Designing a nanobody against ribosomal RNA small subunit methyltransferase I

The target is bacterial ribosomal RNA small subunit methyltransferase I: MAKISFKVVSIPGQLYIVSTPIGNLEDISIRALNVLKEVDLIACENIGLSGRLLKKYDIQTKRIKYSDHNESYKSNKIVDLIAKGKNIALISDAGTPCISDPGYRLVNKANRRSIKVNSIPGPSSVISSLSVSGLPTDRFMFLGFVPKKKGRKKFLQYMSEIKNSTLVVFESPVRFIKLLNDIKIYLGNRIISVCREITKVYDEVYLGTVEECLTHFSEKTVKGEITIVISKEGYRL

The starting nanobody, numbered sequentially rather than by antibody convention: QVQLVESGGGLVQAGGSLRLSCAASGFIDEYSAFYWYRQAPGKEREWVAAIDYKDGDTEYADSVKGRFTISRDNAKNTVYLQMNSLKPEDTAVYYCYVDNDADYWGQGTQVTVSA

In silico complex, binder last:
Amino acid sequence: MAKISFKVVSIPGQLYIVSTPIGNLEDISIRALNVLKEVDLIACENIGLSGRLLKKYDIQTKRIKYSDHNESYKSNKIVDLIAKGKNIALISDAGTPCISDPGYRLVNKANRRSIKVNSIPGPSSVISSLSVSGLPTDRFMFLGFVPKKKGRKKFLQYMSEIKNSTLVVFESPVRFIKLLNDIKIYLGNRIISVCREITKVYDEVYLGTVEECLTHFSEKTVKGEITIVISKEGYRL
Amino acid sequence: QVQLVESGGGLVQAGGSLRLSCAASGFIDEYSAFYWYRQAPGKEREWVAAIDYKDGDTEYADSVKGRFTISRDNAKNTVYLQMNSLKPEDTAVYYCYVDNDADYWGQGTQVTVSA
């Protein structure tokens, strides 16, 4: 009886950067599922959080933790395992690893060791938010999470200096209304798109001026990570 | 399945020392590591130190580097945190954690550092 293997992970000793859903588990690609099933190990940010996705798709592959708190030594160990022929996938809690998530040091070390690093494309809250924002996307800058306390003023001042590019930032729901006020103070009454819960049941995209957004969200209970797309200076609808 | 039990917490004056222990039961995977985290009242849980199970490589948070030492005894399946030159800001509940086939946390041990 001939076994026909359509393995996606057929060459030993490679690293796979695998995008995972940002809210709807059906957003995982077929290729991502096959890679996650076929690699020797899955490096993940939080072992518990990855469990729901992996259980849904019956992925039995062993997981190991890879986070900011072990990255300096775990990256060396992972690269050494790959150099000995292991295939290892990297995932984050959601979306695309290495983008505001741990992993760039691992990818850097793999590249310096001439290890093949494969992108398994898929969900990204940054790209998804831009695509539905209704704002120009020919040039954009992703700035990550707005600092909680220390360095917040300097960060906002830096944002105000970037005048010719669409900006993308993340914020927590707790600080969201404060961020809208800070944007108005430092950047002015810009046109923005507030994207929340993308791919989930309460998916919302709201396009307006900062003042319109303040009015719209002031009495709402806002949950989950928020992505704010901020138009360049002088942009008008 | 892994179970973790912390001990060694208590009250100590600033500048003093404490040694925390975390006894692990169950199988520890060769890829796993032991971690200490801490949580002060009203603050988020923060990472303190890590030690790799297999090779014993260590990592420390900047706030404790040079004062705290993580170590382990594989025969006893126990990890330790030696805390020296303690400061009032080190006051917290200290948790042992292992990244095995799942996330395993201990119940925590209180450390209180008085001025």
């Amino acid at each position: 009886m001939a076994k026909i293997s359509f393995k996606v992970v057929s060459i030993p000793g490679q690293l796979y950067i695998v995008s995972t859903p940002i809210g709807n588990l059906e957003d995982i690609s077929i290729r991502a599922l096959n890679v996650l099933k076929e690699v020797d190990l899955i490096a993940c940010e939080n072992i518990g959080l990855s469990g729901r996705l992996l259980k849904k798709y019956d992925i039995q592959t062993k997981r190991i933790k890879y986070s900011d708190h072990n990255e300096s030594y775990k990256s060396n160990k992972i690269v050494d395992l790959i150099a000995k022929g292991k295939n290892i996938a990297l995932i984050s809690d959601a979306g695309t690893p290495c983008i505001s998530d741990p992993g760039y040091r691992l990818v850097n070390k793999a590249n310096r060791r001439s290890i093949k690093v494969n992108s398994i494309p898929g969900p990204s809250s940054v790209i998804s938010s831009l695509s539905v924002s209704g704002l120009p996307t020919d040039r954009f800058m992703f700035l990550g999470f707005v600092p909680k306390k220390k360095g917040r003023k300097k960060f906002l001042q830096y944002m105000s200096e970037i005048k010719n590019s669409t900006l993308v930032v993340f914020e927590s729901p707790v600080r969201f209304i404060k961020l809208l006020n800070d944007i108005k103070i430092y950047l002015g009454n810009r046109i923005i798109s507030v994207c929340r819960e993308i791919t989930k049941v309460y998916d919302e995209v709201y396009l307006g001026t900062v003042e319109e957004c303040l009015t719209h969200f002031s009495e709402k209970t806002v949950k989950g990570e928020i992505t704010i797309v901020i138009s360049k200076e002088g942009y008008r609808l | 399945q892994v179970q973790l039990v912390e001990s060694g917490g208590g009250l100590v004056q600033a500048g003093g020392s404490l040694r925390l222990s975390c006894a692990a039961s169950g199988f520890i995977d060769e890829y796993s590591a032991f971690y200490w985290y801490r949580q002060a009242p009203g603050k988020e849980r923060e990472w303190v130190a890590a030690i790799d199970y297999k090779d014993g490589d260590t990592e420390y948070a900047d706030s404790v580097k040079g004062r705290f030492t993580i170590s382990r005894d594989n025969a006893k399946n126990t990890v330790y945190l030696q805390m020296n030159s303690l400061k009032p800001e080190d006051t917290a509940v200290y948790y042992c954690y292992v990244d095995n086939d799942a996330d395993y946390w201990g119940q925590g041990t209180q450390v209180t550092v008085s001025a």

Nothing here is measured: all structures and effects on binding are computed predictions.

Problem. Does the D52Y variant, changed in CDR2, gain or lose predicted affinity for the target?

Solution. It loses predicted affinity, so the starting design remains the running best. Binder D52 rests against target Y73 and forms a salt bridge with target K77, whereas the variant cannot be placed reliably on the target. In these surroundings, a bulky neutral ring may not repay the loss of the charge pair.

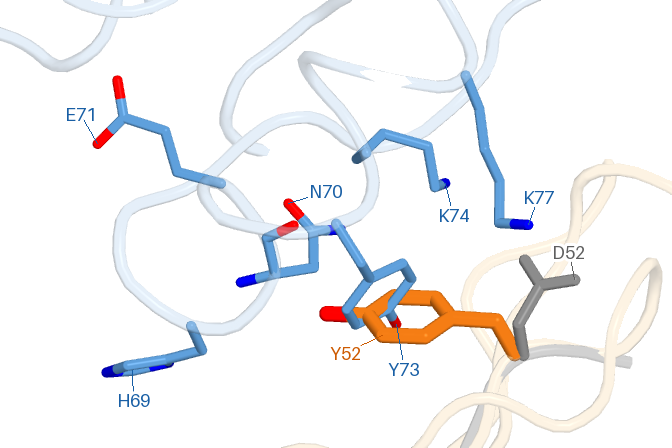
D52Y laid onto the earlier pose near target Y73, K74 and K77, with the old side chain gray, the new one orange and target residues blue. The close-ups each come from a single predicted structure, whose polar contacts are dashed; only those that persist from model to model count as bonds in the text.

Problem. Summarise the predicted binding consequence of the CDR2 swap D55L.

Solution. Predicted binding is enhanced, and D55L joins the running best. Both side chains only graze target K77, but the nanobody shifts. Binder A33 and Y35 now lie against target Y73, and binder Y37 moves its hydrogen bond to the backbone of target H69. Binder D29 loses its packing against target K62, and binder Y35 its hydrogen bond to target N70. The gain probably reflects this repositioning more than any contact of the leucine.

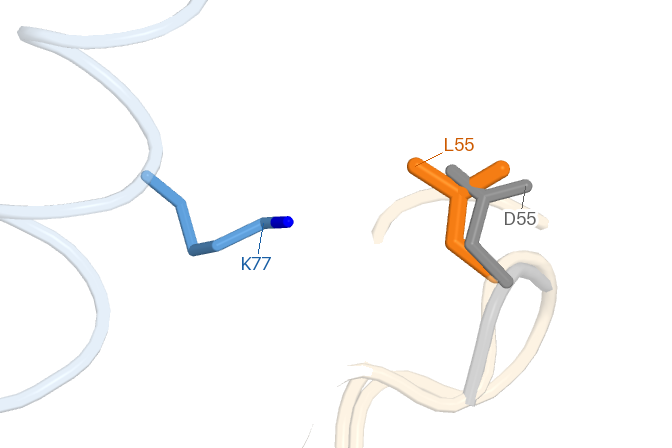
D55L beside target K77, with the old binder laid onto the new pose.

Problem. Compared with the running best, which now carries L55, does D52Y improve predicted binding?

Solution. No, predicted binding declines sharply, and the swap is dropped. Binder D52 now only brushes target Y73 and K77, yet tyrosine leaves the complex without a dependable arrangement. Losing such faint contacts hardly explains the fall; the ring may fit poorly into the interface as it stands.

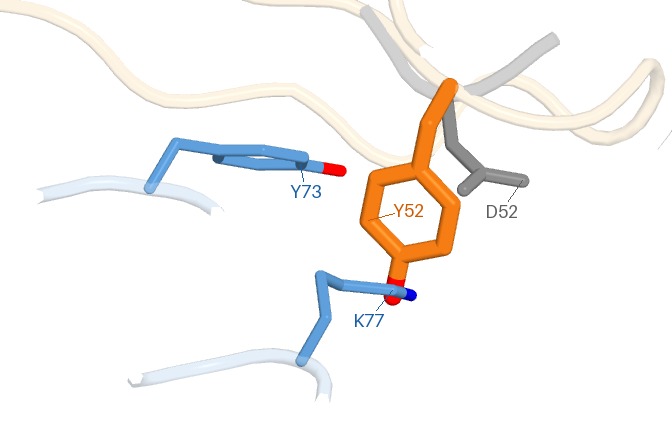
D52Y laid onto the earlier pose, with target Y73 and K77.

Problem. What verdict would you give S32E/E59M, in CDR1 and CDR2, for predicted binding?

Solution. Very unfavourable; predicted binding goes far down, and neither swap is kept. Binder S32 lightly touches target K74, while binder E59 lies against target Y73 and hydrogen-bonds to target N76. The variant has no credible placement. Methionine would be a poor partner for that asparagine, and glutamate may be too large at position 32, but their effects cannot be separated.

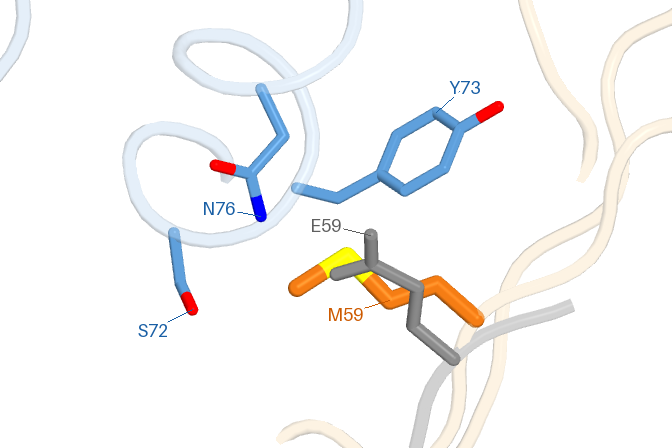
E59M with target S72, Y73 and N76.

Problem. Is the effect of S32L/D52L on predicted affinity positive, negative, or null?

Solution. Strongly negative in the prediction, so the running best stands. Binder S32 skims target K74, and binder D52 skims target Y73 and K77. With leucine in both loops, no clear binding mode emerges. Branched hydrocarbon may suit this lysine-rich patch poorly, though either swap could be responsible.

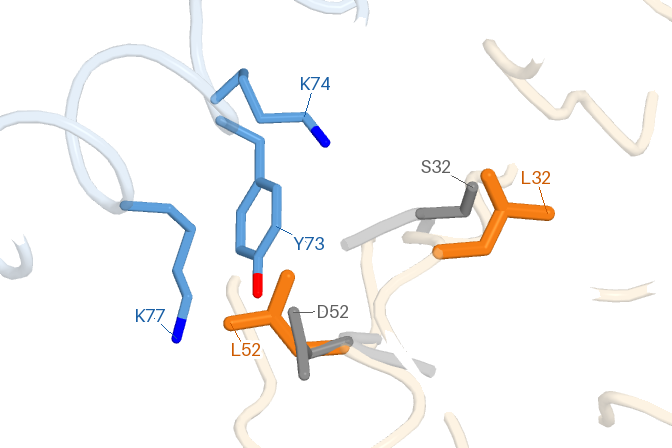
S32L/D52L laid onto the earlier pose, with target Y73, K74 and K77.

Problem. Which direction does predicted affinity move with Y35W in CDR1?

Solution. Predicted affinity moves steeply downward, and the swap is discarded. Binder Y35 sits against target N70 and Y73, but the tryptophan variant finds no settled position. A plausible reading is that there is too little room here for a larger ring.

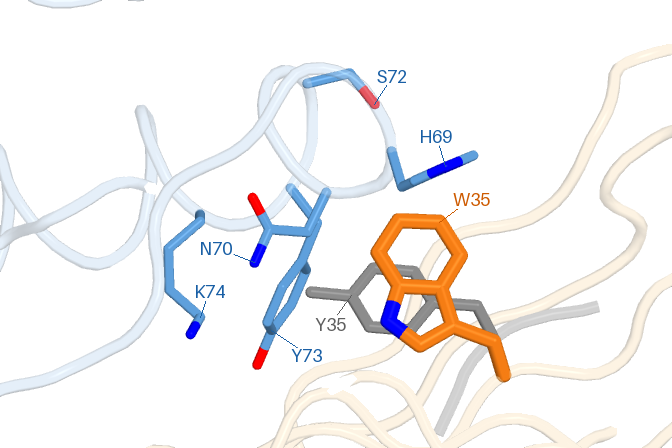
Y35W among target H69, N70, S72, Y73 and K74.

Problem. Tell me whether D57S/D103T, in CDR2 and CDR3, gains or loses predicted affinity.

Solution. It loses a great deal of predicted affinity and is set aside. Binder D57 forms a salt bridge with target K77, and binder D103 both touches target K65 and pairs with its charge. The variant, neutral at both positions, cannot be placed with confidence. Losing these charge pairs is a likely cause, with each one's share unknown.

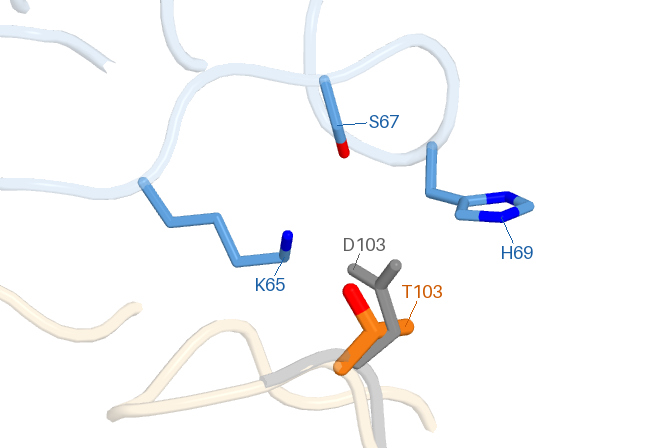
D103T laid onto the earlier pose, with target K65, S67 and H69.

Problem. Summarise what the CDR1 swaps F34L/Y35A do to predicted binding.

Solution. Predicted binding is enhanced, and both swaps enter the running best. Binder position 34 has no lasting target contact before or after. Binder A35 keeps the tyrosine's contact with target Y73 but not with target N70. Meanwhile, binder W47 settles against target S72 and Y73, and binder D99 gains a hydrogen bond to that same Y73. A smaller residue at 35 may let the target's ring sit deeper, consistent with the tryptophan result, although L34 could also contribute.

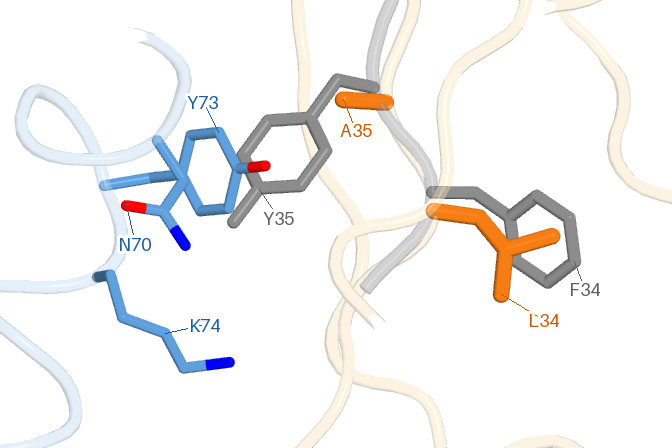
F34L/Y35A with target N70, Y73 and K74.

Problem. Against the running best, now carrying L34, A35 and L55, does D52Y improve predicted binding?

Solution. Yes, predicted binding improves, and Y52 is carried forward. In place of the aspartate's salt bridge to target K77, the tyrosine lies along target K74 and K77 and hydrogen-bonds to the backbone of target Y73. Binder D57 takes up the bridge to K77, though binder E59 comes near the like charge of target D80. Aromatic rings suit the hydrocarbon stems of lysines. Since this swap fared badly earlier, F34L/Y35A presumably creates a fit that accommodates it.

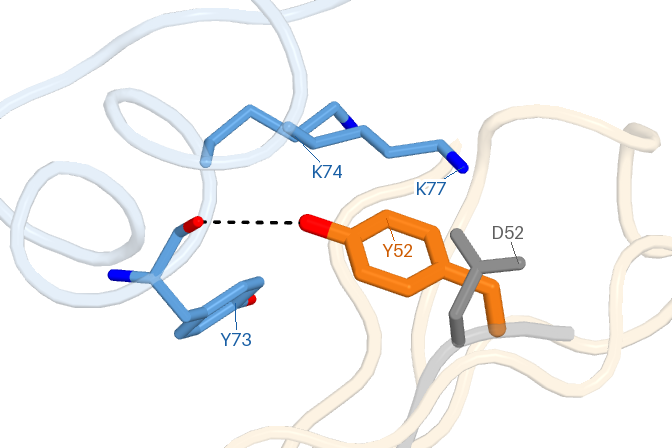
D52Y with target Y73, K74 and K77.

Problem. What verdict does the CDR2 swap K54D earn for predicted binding?

Solution. Neutral; predicted binding is flat, and binder K54 stays. The lysine makes no consistent target contact, whereas aspartate forms a salt bridge with target K77. Binder E59 is no longer close to target D80, but binder Y52 loses its contact with target K74. These changes may cancel, and K77 already has an acidic partner.

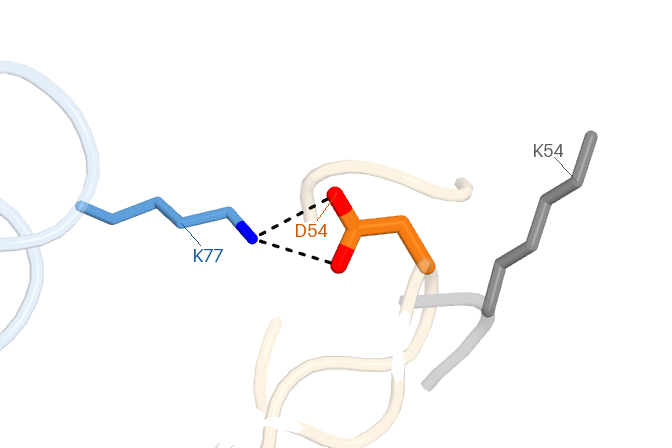
K54D beside target K77.

Problem. Is the effect of S32A/N100T, in CDR1 and CDR3, on predicted affinity positive, negative, or null?

Solution. Null, as modelled, and neither swap is kept. Before and after, binder position 32 just reaches target K74, and position 100 just reaches target I47 and K65. Modest changes at such marginal contacts appear to matter little.

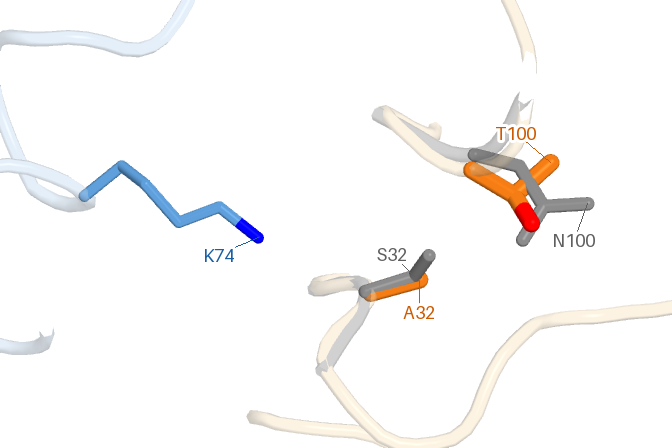
S32A/N100T with target K74.

Problem. Which way does predicted affinity move with Y97K in CDR3?

Solution. Far downward in the prediction, so binder Y97 remains. Its ring leans on target H69, and with lysine there the binding geometry becomes uncertain. The swap removes a flat surface and adds positive charge in the neighbourhood of target K65, either of which could hurt.

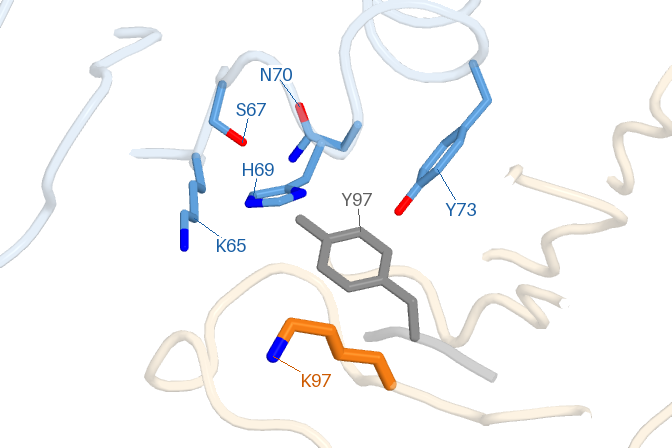
Y97K with target K65, S67, H69, N70 and Y73.

Problem. Does the CDR3 variant D99R gain or lose predicted affinity?

Solution. It loses predicted affinity heavily and is rejected. Binder D99 nestles against target N70 and Y73, hydrogen-bonds to both, and forms a salt bridge with target K74. The arginine variant yields no trustworthy complex. A long cation probably cannot replace a short hydrogen-bond acceptor here, and it would tend to repel the lysine.

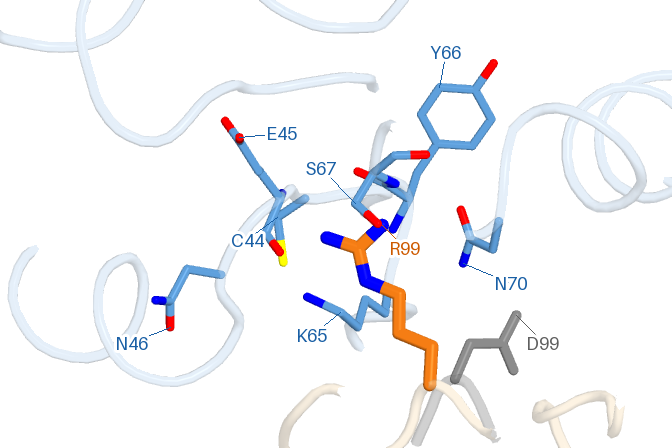
D99R laid onto the earlier pose, with target residues including E45, K65, S67 and N70.

Problem. Summarise the predicted binding consequence of Y97H.

Solution. Predicted binding is essentially unaltered, and the running best keeps Y97. Where tyrosine rests against target H69, histidine only grazes target H69 and Y73, and binder D99 loses its packing against the latter. Because this looser contact is tolerated, the trouble with lysine more likely lies in its charge or shape than in lost packing alone.

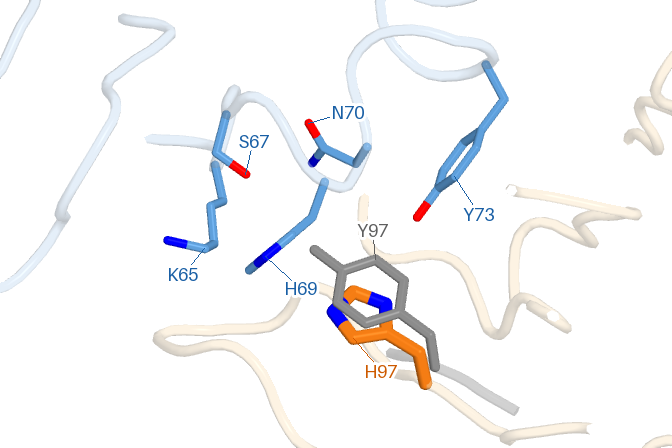
Y97H with target K65, S67, H69, N70 and Y73.

Problem. Compared with the running best, does D57G/N100T improve predicted binding?

Solution. No, predicted binding is on a par, and the swaps are not adopted. Glycine removes the salt bridge from binder D57 to target K77, but the backbone of binder G56 gains a hydrogen bond to that lysine, which may compensate. Binder T100, like the asparagine, scarcely meets target I47 and K65.

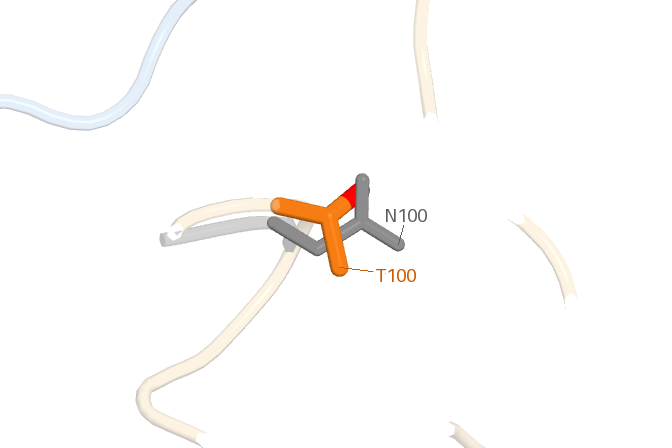
N100T, with no target residue close enough to be drawn.

The best design overall carries F34L/Y35A/D52Y/D55L, has a confidently modelled interface, and is predicted to bind far better than the start: QVQLVESGGGLVQAGGSLRLSCAASGFIDEYSALAWYRQAPGKEREWVAAIYYKLGDTEYADSVKGRFTISRDNAKNTVYLQMNSLKPEDTAVYYCYVDNDADYWGQGTQVTVSA

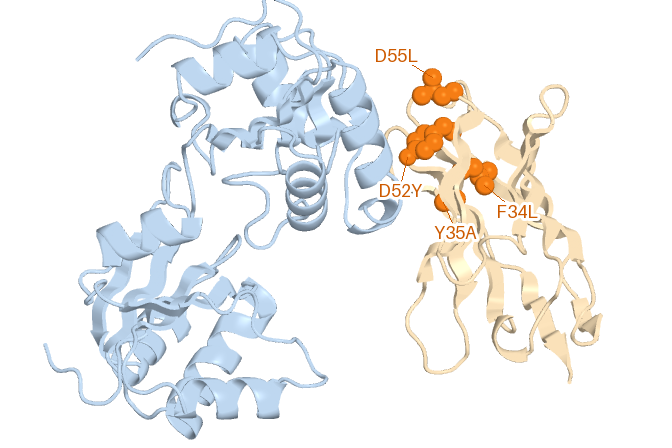
The whole final complex, with the target pale blue, the binder pale orange and the side chains that differ from the start as orange spheres.

The predictions favour a binder that encloses target Y73. Small side chains at binder 33, 35 and 50 line this site alongside the rings of Y37 and W47, while a short acid at 99 links target N70, Y73 and K74. Alanine at 35 is supported only together with L34, and tyrosine at 52 helps only once that pair is present. Leucine at 55 is favoured too, apparently through its effect on the pose.

Around this centre, the modelled binder meets target lysines with acids: D29 with K62, D103 with K65, and D57 with K77, although a backbone hydrogen bond seems able to replace the last. Binder E59 hydrogen-bonds to target N76, and position 97 accepts tyrosine or histidine beside target H69. Binder Y31 covers target L41, K62, I64 and L81, but no variant tests it.

The predictions disfavour positive charge at binder 97 or 99 and tryptophan at 35, as well as the pairs S32E/E59M, S32L/D52L and D57S/D103T. They also suggest that an extra salt bridge need not help, and that a rejected swap deserves another look once its neighbours change.